# Substitutions in an antibody Fv modelled against a cyanobacterial CHAT domain protein

Target, a CHAT domain-containing protein from Cyanophyceae: MSIPRIKSSPNILGGAYGNGNAKTGQIPLPATIKEVSAISNTFLNTVNLIESAFSFSATEVQTPKHNILHLATHAEFNGNPNTSFIYFGNGDTVSLSNIKDWKMSNIDLIVLSACQTGSGKLGNGIEILGFGYQVQLAGAKASIASLWKVNDEGTQALMKSFYENVKIGDRPTSEALRQAQIDTIHSQQFSHPFYWSAFILIGSGL

Starting Fv: VH: EVQLQESGPSLVKPSQTLSLTCSVTGDSVTDLFWSWIRKFPGNKLEYMGYISFSGRTGYHPSLKSRISITRDTSKNQYYLQLNSVTTEDTATYYCASGSPAVWGAGTTVTVSS VL: DIVLTQSPATLSVTPGDSVSLSCRASQSIDKSLHWYQQKSHESPRLLIKYASQSMSGIPSRFSGSGSGTDFTLSINSVETEDFGMYFCQQSKTNIYTFGGGTKLEIK

In silico complex, binder last:
């Protein structure tokens, strides 16, 4: 199977929810806003939905117009796909079991850059594999998702390196992610495996 | 809130090296791609090159043999060096954020003897 | 090497007129075309990205259209503050190129 490549001018839909909700135990994730802003400053072919504008309906309307979907947000994974959720900035949620109904046939890559905050445990690896399966059923070719409760700075550093490698490396997605992990290992601040091993590529690879 | 300001000489002699500084406030120089762009007399714009999150660079092919873009993360600055200048390098030089969406005020550099 | 050709080079109009500025690419750039305005003694300002997406704070009289090789910036009812230079820029490649510009001036 040949590994497809991301287009040199990808169309990126960014969604960021960083404020959180103390009632649900969601602490602020200020790097989510910086993460999607860095993407839109790197790739002009970007639409960003931020905080309350980052609703599921707005995301759904924009999905067919883009080939990369990047969600920087809160999630709660608890081992049950019916009660494991991805949060949106307006209070919308999508369960892992309902992702398959989200039409993603134009999506080459969906990136979930999410942390579970508050009282919840880190997600079960089965939910992350289930996320990958559900987005493939929805029509997406590949996904990258967080496996760990990673601090904001570590997630941001890995994602910045990933997109830099996409932009100027002209590499398949799996090679861009691997190189971003290598760069993170060589950093003084984020060299611990906790930071760079939290993300895996699921699907055919780009 | 990102602000960019160019600084450096306004007059450089032919065959010398042009060195300009861009001071960045409101964001870290490691957080975005950063560019140098120049506008010639007659209003023609030329994208000279960029420096990435990690410090990798890309340059306009016509400038590749004599351009260098570098940065100093401790000062939150990035730099343009253009070697062996001629009068054809007379222009207003801008630093800009990578896309480029945010531009500095520009600095006019004249190359003459 | 992607060449952008802007026309006309100069456009003389009376405030209140509606105008269209053209940008033509030497090869298809899909929608990877962006429009900038530069007034006297100012730095360029990004007006429209990705052919048709207006930046925040840009007056609604500015709009962009096109795809592939042919792109248009339209200004409905030109105002006195709109006079200046207009540039298109492609982002299909990592070393961007600009068009030669259109000067919008008072008749």
């Amino acid at each position: 199977m040949s590994i497809p490549r991301i287009k040199s001018s990808p169309n990126i839909l960014g969604g960021a929810y960083g404020n959180g909700n103390a009632k649900t135990g969601q602490i602020p994730l200020p790097a989510t806003i910086k993460e999607v802003s860095a993407i839109s400053n790197t790739f002009l072919n970007t639409v960003n939905l931020i905080e309350s504008a980052f609703s599921f309906s707005a995301t759904e309307v924009q999905t067919p117009k883009h080939n990369i979907l990047h969600l920087a947000t809160h999630a709660e994974f608890n081992g049950n796909p019916n009660t494991s959720f991805i949060y949106f900035g307006n209070g919308d949620t999508v369960s892992l079991s309902n992702i398959k109904d989200w039409k993603m046939s134009n999506i080459d890559l969906i990136v979930l850059s999410a942390c579970q905050t508050g009282s919840g445990k880190l997600g079960n690896g089965i939910e992350i594999l289930g996320f990958g399966y559900q987005v493939q059923l929805a029509g997406a070719k590949a996904s990258i998702a967080s496996l760990w409760k990673v601090n904001d700075e570590g997630t941001q550093a890995l994602m910045k390196s990933f997109y830099e490698n996409v932009k100027i490396g002209d590499r398949p997605t799996s090679e861009a992610l691997r190189q971003a992990q290598i760069d993170t290992i060589h950093s003084q601040q984020f060299s611990h495996p906790f930071y760079w091993s939290a993300f895996i590529l699921i699907g055919s690879g780009l | 809130e990102v602000q960019l300001q160019e600084s450096g000489p306004s007059l450089v002699k032919p065959s010398q090296t042009l060195s300009l500084t861009c001071s960045v406030t409101g964001d870290s120089v490691t957080d975005l791609f950063w560019s140098w762009i120049r506008k010639f007399p007659g209003n023609k714009l030329e994208y000279m090159g960029y420096i990435s999150f990690s410090g990798r660079t890309g340059y306009h092919p016509s400038l590749k043999s004599r351009i260098s873009i570098t940065r100093d993360t401790s000062k939150n600055q990035y730099y343009l060096q253009l070697n062996s200048v001629t009068t054809e390098d007379t222009a207003t030089y801008y630093c800009a954020s990578g896309s480029p969406a945010v531009w500095g005020a520009g600095t006019t550099v004249t190359v003459s003897s | 090497d992607i060449v952008l050709t802007q026309s006309p080079a100069t456009l003389s109009v009376t405030p209140g007129d509606s105008v269209s500025l053209s940008c033509r690419a030497s090869q298809s750039i899909d929608k990877s075309l962006h429009w900038y305005q530069q007034k006297s003694h100012e730095s360029p300002r990004l007006l429209i990205k990705y052919a048709s997406q207006s930046m925040s704070g840009i007056p609604s009289r500015f709009s962009g259209s096109g795809s592939g090789t042919d792109f248009t910036l339209s200004i409905n009812s030109v105002e006195t503050e709109d006079f200046g230079m207009y540039f298109c820029q492609q982002s299909k490649t990592n070393i961007y190129t600009f068009g030669g510009g259109t000067k919008l001036e008072i008749k």

The site comprised helical residues around A38 to T42 and K160 to I168, nearby D183, loop residues F43 to N45, and the stretch from K7 to N11. Binder residues are labelled VH or VL, unlabelled residues belong to the target, and numbering is sequential along each chain.

All structures and binding outcomes here came from computational prediction, not experiment. Each step was made on, and compared with, the template, meaning the best design so far.

## The helical face and its rim

Step 1, VH F33->I, replaced a ring that lay against T42, E164, K167 and I168. Predicted binding was far weaker, and no reliable complex was obtained. The smaller, branched side chain probably could not span these residues as a flat ring did.

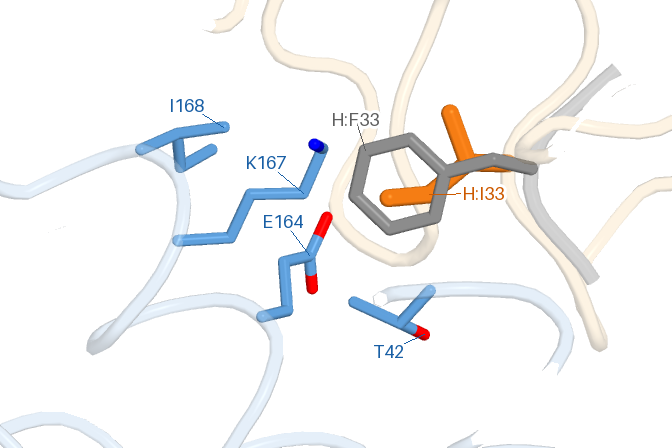
VH F33->I beside T42, E164, K167 and I168, with the old side chain gray, the new one orange and target residues blue. Only one of the repeated predictions is pictured each time, with dashes for its possible hydrogen bonds; only those that persist from model to model count as bonds in the text.

Step 2 combined VH F33->H, VH F53->Y and VL N94->S. Besides the VH F33 contacts, this involved VH F53 packing against A38, K160 and E164, and VL N94 hydrogen bonding to K167. The variant ranked far worse, with its placement uncertain. Step 1 made the smaller, more polar histidine a suspect, but its effect was not isolated.

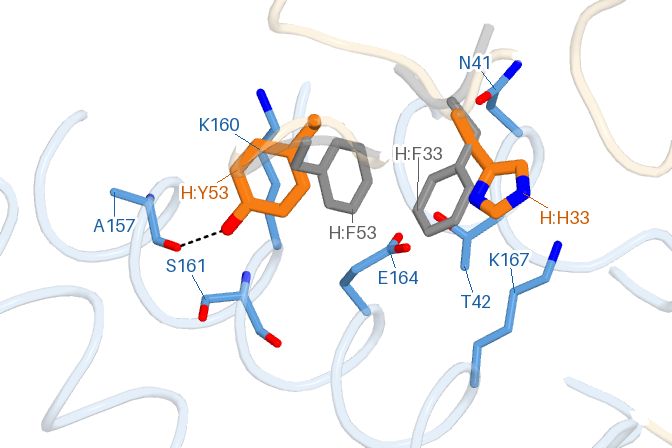
VH F53->Y and VH F33->H near T42, K160, E164 and K167.

In step 3, VL Q53->E altered a residue that only grazed T46 and V47. The substitution was predicted to be neutral. The glutamate rested against V47, while VL Y50 and VL S91 picked up contacts, but the new charge formed no salt bridge at this peripheral position.

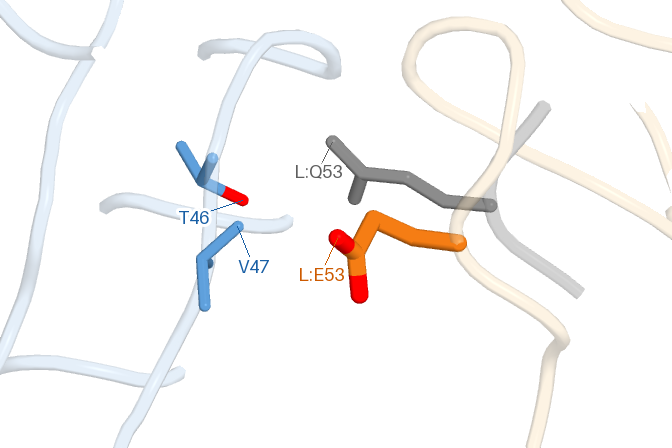
VL Q53->E beside T46 and V47.

## CDR-H2 and the E164 region

Step 4 introduced VH S52->G, VH F53->N and VH S54->D. All three original residues hydrogen bonded to E164, the phenylalanine through its backbone. Computed binding went down sharply, and the model could not place the Fv with confidence. Losing two hydroxyls and a ring while bringing a negative charge near E164 was a plausible cause.

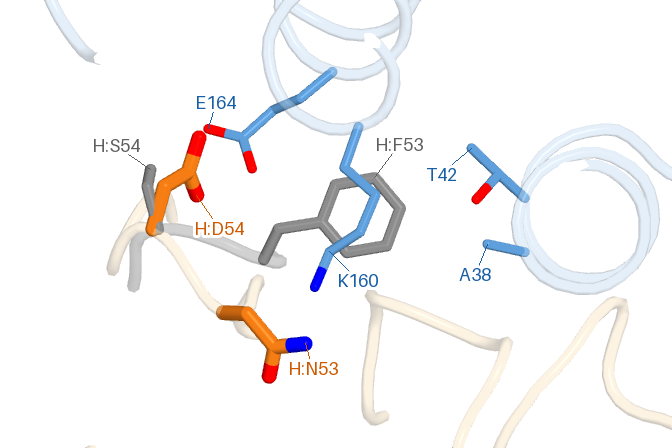
VH F53->N and VH S54->D laid onto the earlier design's pose, near A38, T42, K160 and E164.

Step 5, VH R56->K, exchanged an arginine that formed a salt bridge with E164, hydrogen bonded to N165 and leaned on I168. The variant ranked about the same. Lysine kept only the I168 contact, suggesting that the arginine's polar bonds contributed little overall.

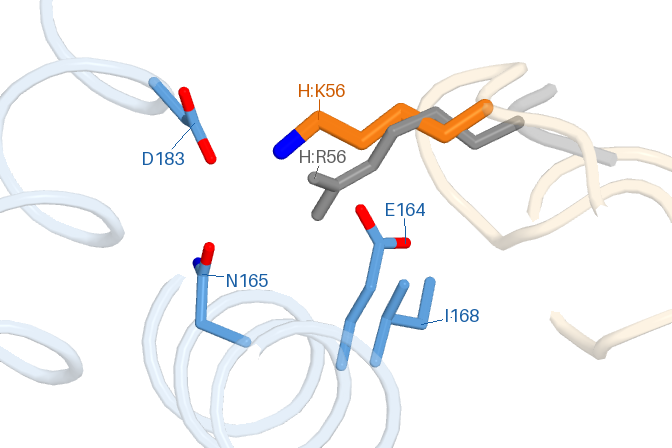
VH R56->K among E164, N165, I168 and D183.

Step 6 joined VH R56->K with VH F33->W, at the ring between T42 and I168, and VH G98->F, at a residue barely reaching N41. Predicted binding was stronger, and this variant became the template. Tryptophan retained the ring's packing and added a hydrogen bond to T42. VH K56 now bonded to N165 and paired with D183, VH F98 merely brushed L44, and the salt bridge from VH D31 to K160 disappeared. The indole, with its broad face and NH donor, offered the likeliest explanation, although it was never tested alone.

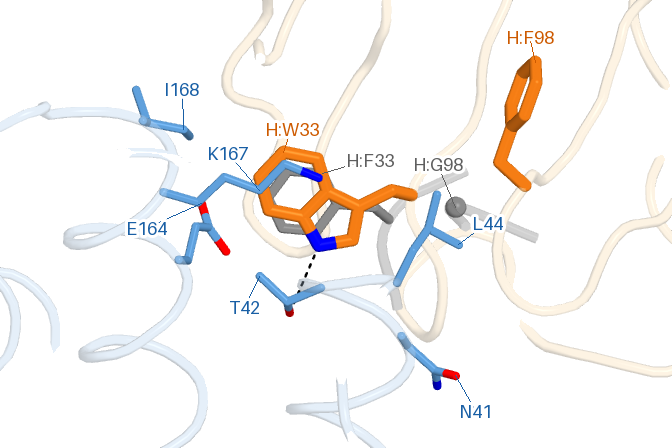
VH F33->W and VH G98->F with N41, T42, L44, E164, K167 and I168.

## The S9 and L44 loops and the adjoining helices

In step 7, VL S91->D replaced a serine lying against L44. The substitution was predicted to be beneficial and was carried forward. The aspartate hydrogen bonded to S9, and framework residue VL K49 gained packing and a hydrogen bond at L44, while VL Y50 lost its bond to N11. A carboxylate is a good acceptor for a serine hydroxyl, which may have helped settle VL against these loops.

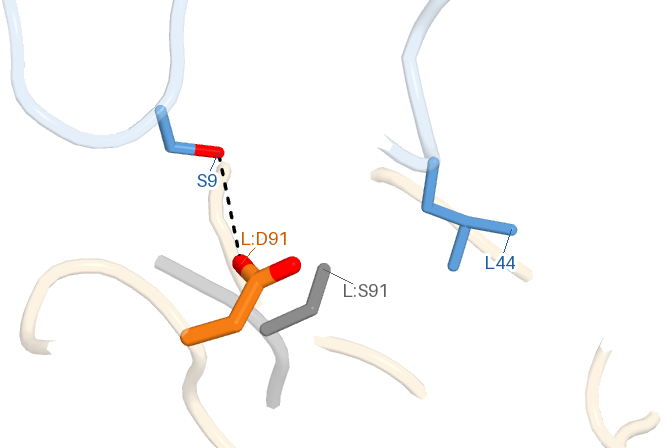
VL S91->D with S9 and L44.

Step 8 made VH L32->N, VH S52->A and VL Y50->F. The original residues respectively contacted N41, hydrogen bonded to E164, and bonded to S9 while resting on N45. Together the substitutions were predicted to be harmless but no improvement, so the template stayed. Each position kept its packing, and VL F50 also reached L44. The two deleted hydroxyls seemed dispensable here, perhaps offset by a restored salt bridge from VH D31 to K160.

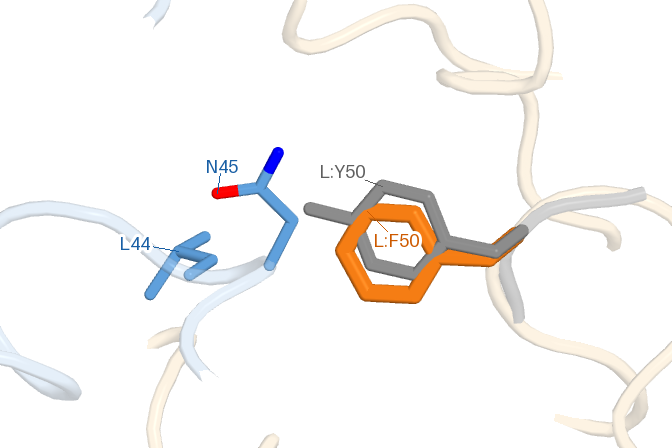
VL Y50->F beside L44 and N45, with the old binder laid onto the new pose.

## The groove from N41 to I168

Step 9 applied VH S52->D and VH S54->K to the serines bonding E164, and VL N94->A to a residue bonding the K167 backbone. The set was predicted to be strongly deleterious and gave no dependable structure. Since alanine had been tolerated at VH 52, repulsion between aspartate and E164 seemed likelier than simple hydroxyl loss, though the other substitutions may have contributed.

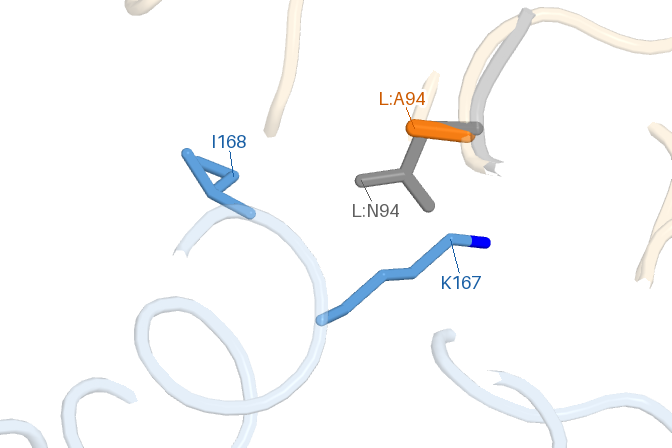
VL N94->A laid onto the earlier design's pose, beside K167 and I168.

Step 10 comprised VH L32->V, VH W33->Y and VH S52->G, changing the contact with N41, the indole bonded to T42 and a serine bonded to E164. It ranked far worse, and the binding mode was unresolved. Tyrosine may have fitted the indole's space poorly, or glycine may have loosened CDR-H2.

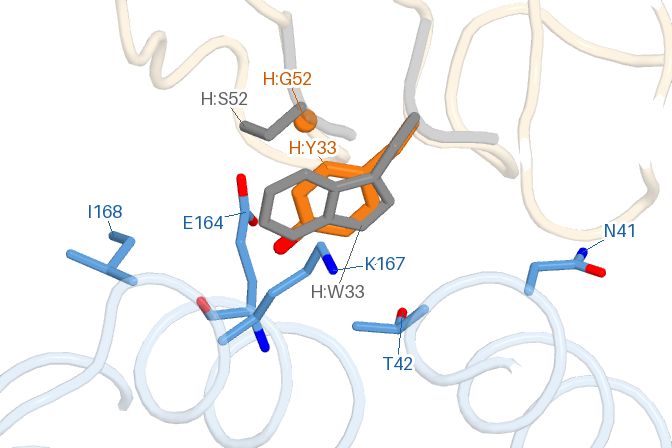
VH W33->Y and VH S52->G near N41, T42, E164, K167 and I168.

In step 11, VH L32->Q and VH W33->N altered the same CDR-H1 pair, while VL Y50->Q replaced the ring contacting S9 and N45. Computed binding fell steeply, leaving no credible arrangement of the complex. Trading two aromatic side chains for amides probably removed too much packing surface.

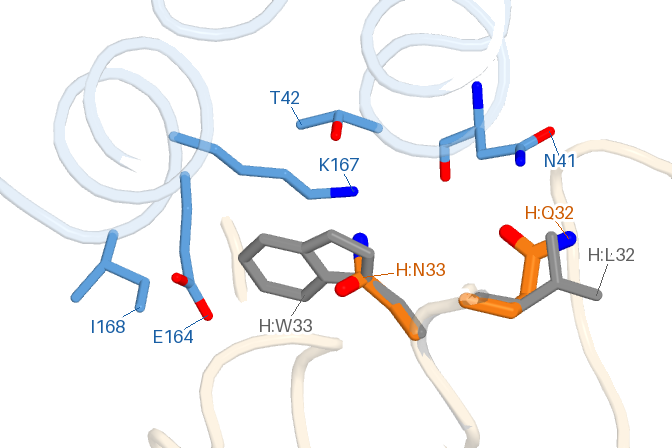
VH W33->N and VH L32->Q laid onto the earlier design's pose, near N41, T42, E164, K167 and I168.

Step 12, VH G58->Q, added a side chain where there had been no consistent target contact. Predicted binding was essentially unchanged, and the glutamine was not retained. It only skimmed I168, apparently too far out to matter.

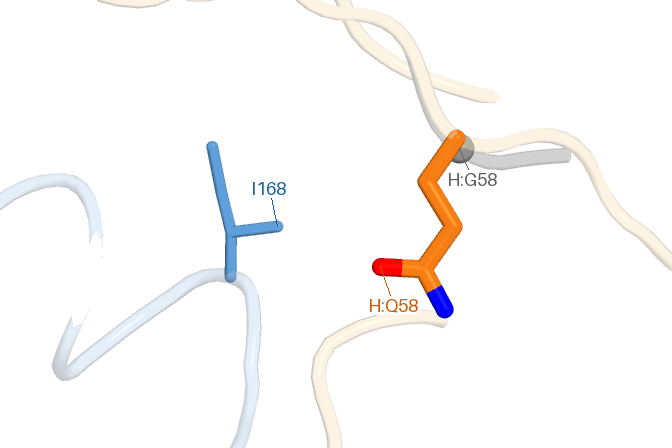
VH G58->Q beside I168.

Step 13 combined VH W33->L at the groove, VH K56->R at the lysine paired with D183, and VH S99->T at a serine that bonded the S40 and L44 backbone and lay against N41. The combination was predicted to be very harmful, with no trustworthy pose. Arginine had served as well as lysine earlier, so loss of the indole or crowding by the threonine methyl seemed more likely causes.

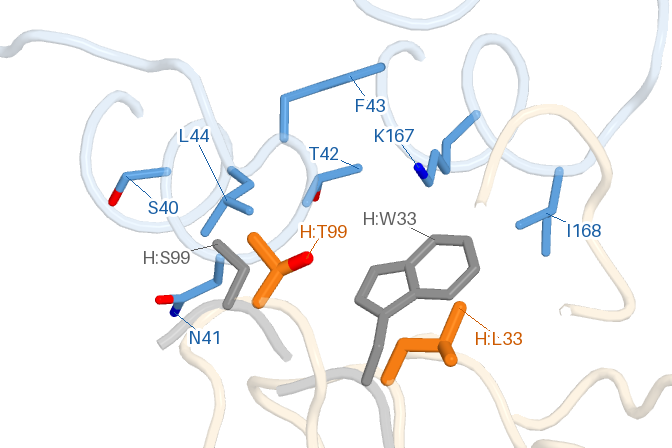
VH S99->T and VH W33->L near S40, N41, T42, L44, K167 and I168.

## The margins of the site and CDR-H3

Step 14 brought together VH F53->Y, VL Q53->E and VL N94->S. The phenylalanine had contacted A38, N41, K160 and E164, the glutamine had grazed N45, and the asparagine had bonded the K167 backbone. The variant ranked better and became the template. Tyrosine hydrogen bonded to the K160 backbone and still lay against K160 and E164, whereas both new VL residues made only marginal contact. Elsewhere, VH K56 paired with E164, and VL D30 engaged S8 and S9. The tyrosine hydroxyl plausibly helped, but no substitution could be credited alone. The tolerance of VH Y53 and VL S94 here pointed further to histidine as the problem in step 2.

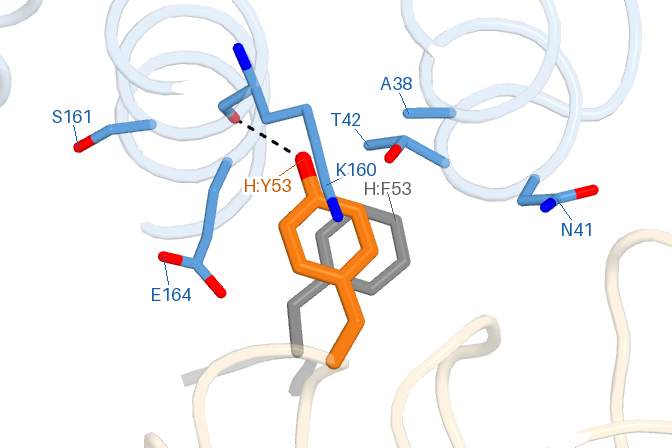
VH F53->Y among A38, N41, T42, K160, S161 and E164.

Step 15 introduced VH S54->D, VH S99->A and VH P100->D. The serines had hydrogen bonded to E164 and the S40 backbone, respectively, while the proline scarcely met N41. Predicted binding was much weaker, and the Fv could not be reliably positioned. As in step 4, an aspartate next to E164 may have been repelled, although the CDR-H3 changes could also have been responsible.

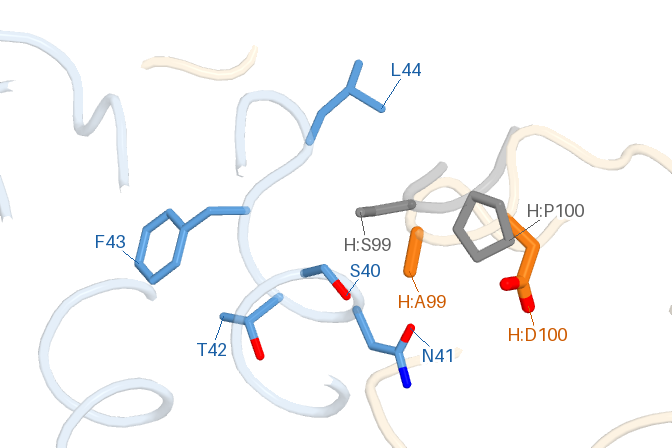
VH S99->A and VH P100->D laid onto the earlier design's pose, near S40, N41, T42, F43 and L44.

Step 16 made VH Y50->A, VH P100->R and VL D30->H, replacing a ring against I168, the proline near N41 and an aspartate contacting S8 and S9. Computed binding went down, and the template was kept. Arginine bonded to S40 and N41, but alanine lost I168 and histidine retained only S8. VH S99 also gave up its S40 bond and L44 packing. These losses apparently outweighed the new bonds.

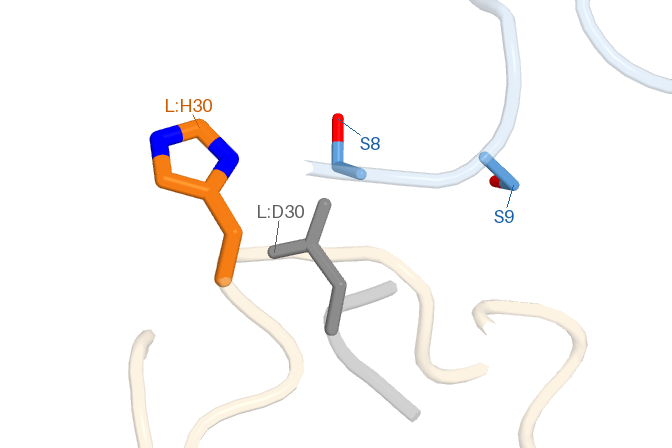
VL D30->H beside S8 and S9.

## The resulting interface

The best design came from step 14. It ranked far better than the start and had a confidently predicted interface. It carried VH F33->W, VH F53->Y, VH R56->K, VH G98->F, VL Q53->E, VL S91->D and VL N94->S.

Its sequence was: VH: EVQLQESGPSLVKPSQTLSLTCSVTGDSVTDLWWSWIRKFPGNKLEYMGYISYSGKTGYHPSLKSRISITRDTSKNQYYLQLNSVTTEDTATYYCASFSPAVWGAGTTVTVSS VL: DIVLTQSPATLSVTPGDSVSLSCRASQSIDKSLHWYQQKSHESPRLLIKYASESMSGIPSRFSGSGSGTDFTLSINSVETEDFGMYFCQQDKTSIYTFGGGTKLEIK

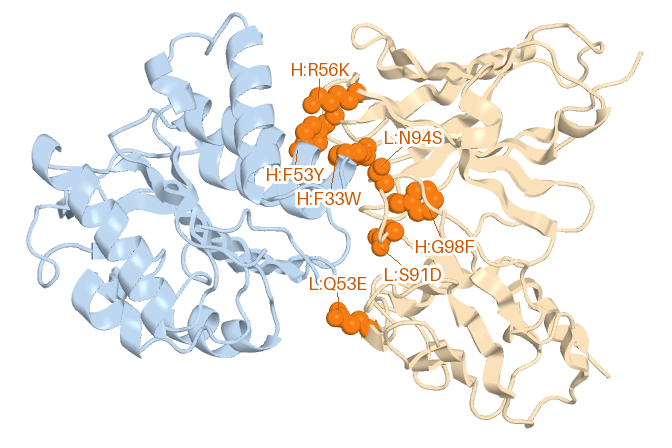
The whole final complex, with the target pale blue, the binder pale orange and side chains that differ from the start shown as orange spheres.

Against this target, the predictions favored a broad ring at VH 33, covering T42, E164, K167 and I168. Tryptophan, which also bonded to T42, featured in the best designs, and phenylalanine was workable. Around E164, they favored small, uncharged residues at VH 52 and VH 54, an aromatic residue at VH 53, with tyrosine reaching the K160 backbone, and a long basic side chain at VH 56.

The remaining interface rested on VH S99 against S40, N41 and L44, on rings at VH 50 and VL 50 against I168 and N45, and on polar VL contacts around S9. Aspartate at VL 91 was the only substitution predicted to help by itself, although its bond to S9 was not evident in the final model.

The predictions argued against aliphatic or smaller polar residues at VH 33, acidic residues beside E164, and replacing VH S99. Apart from isoleucine at VH 33, these cautions came from combined substitutions and were therefore less certain. Single changes at the outlying VL 53 and VH 58 offered no predicted gain.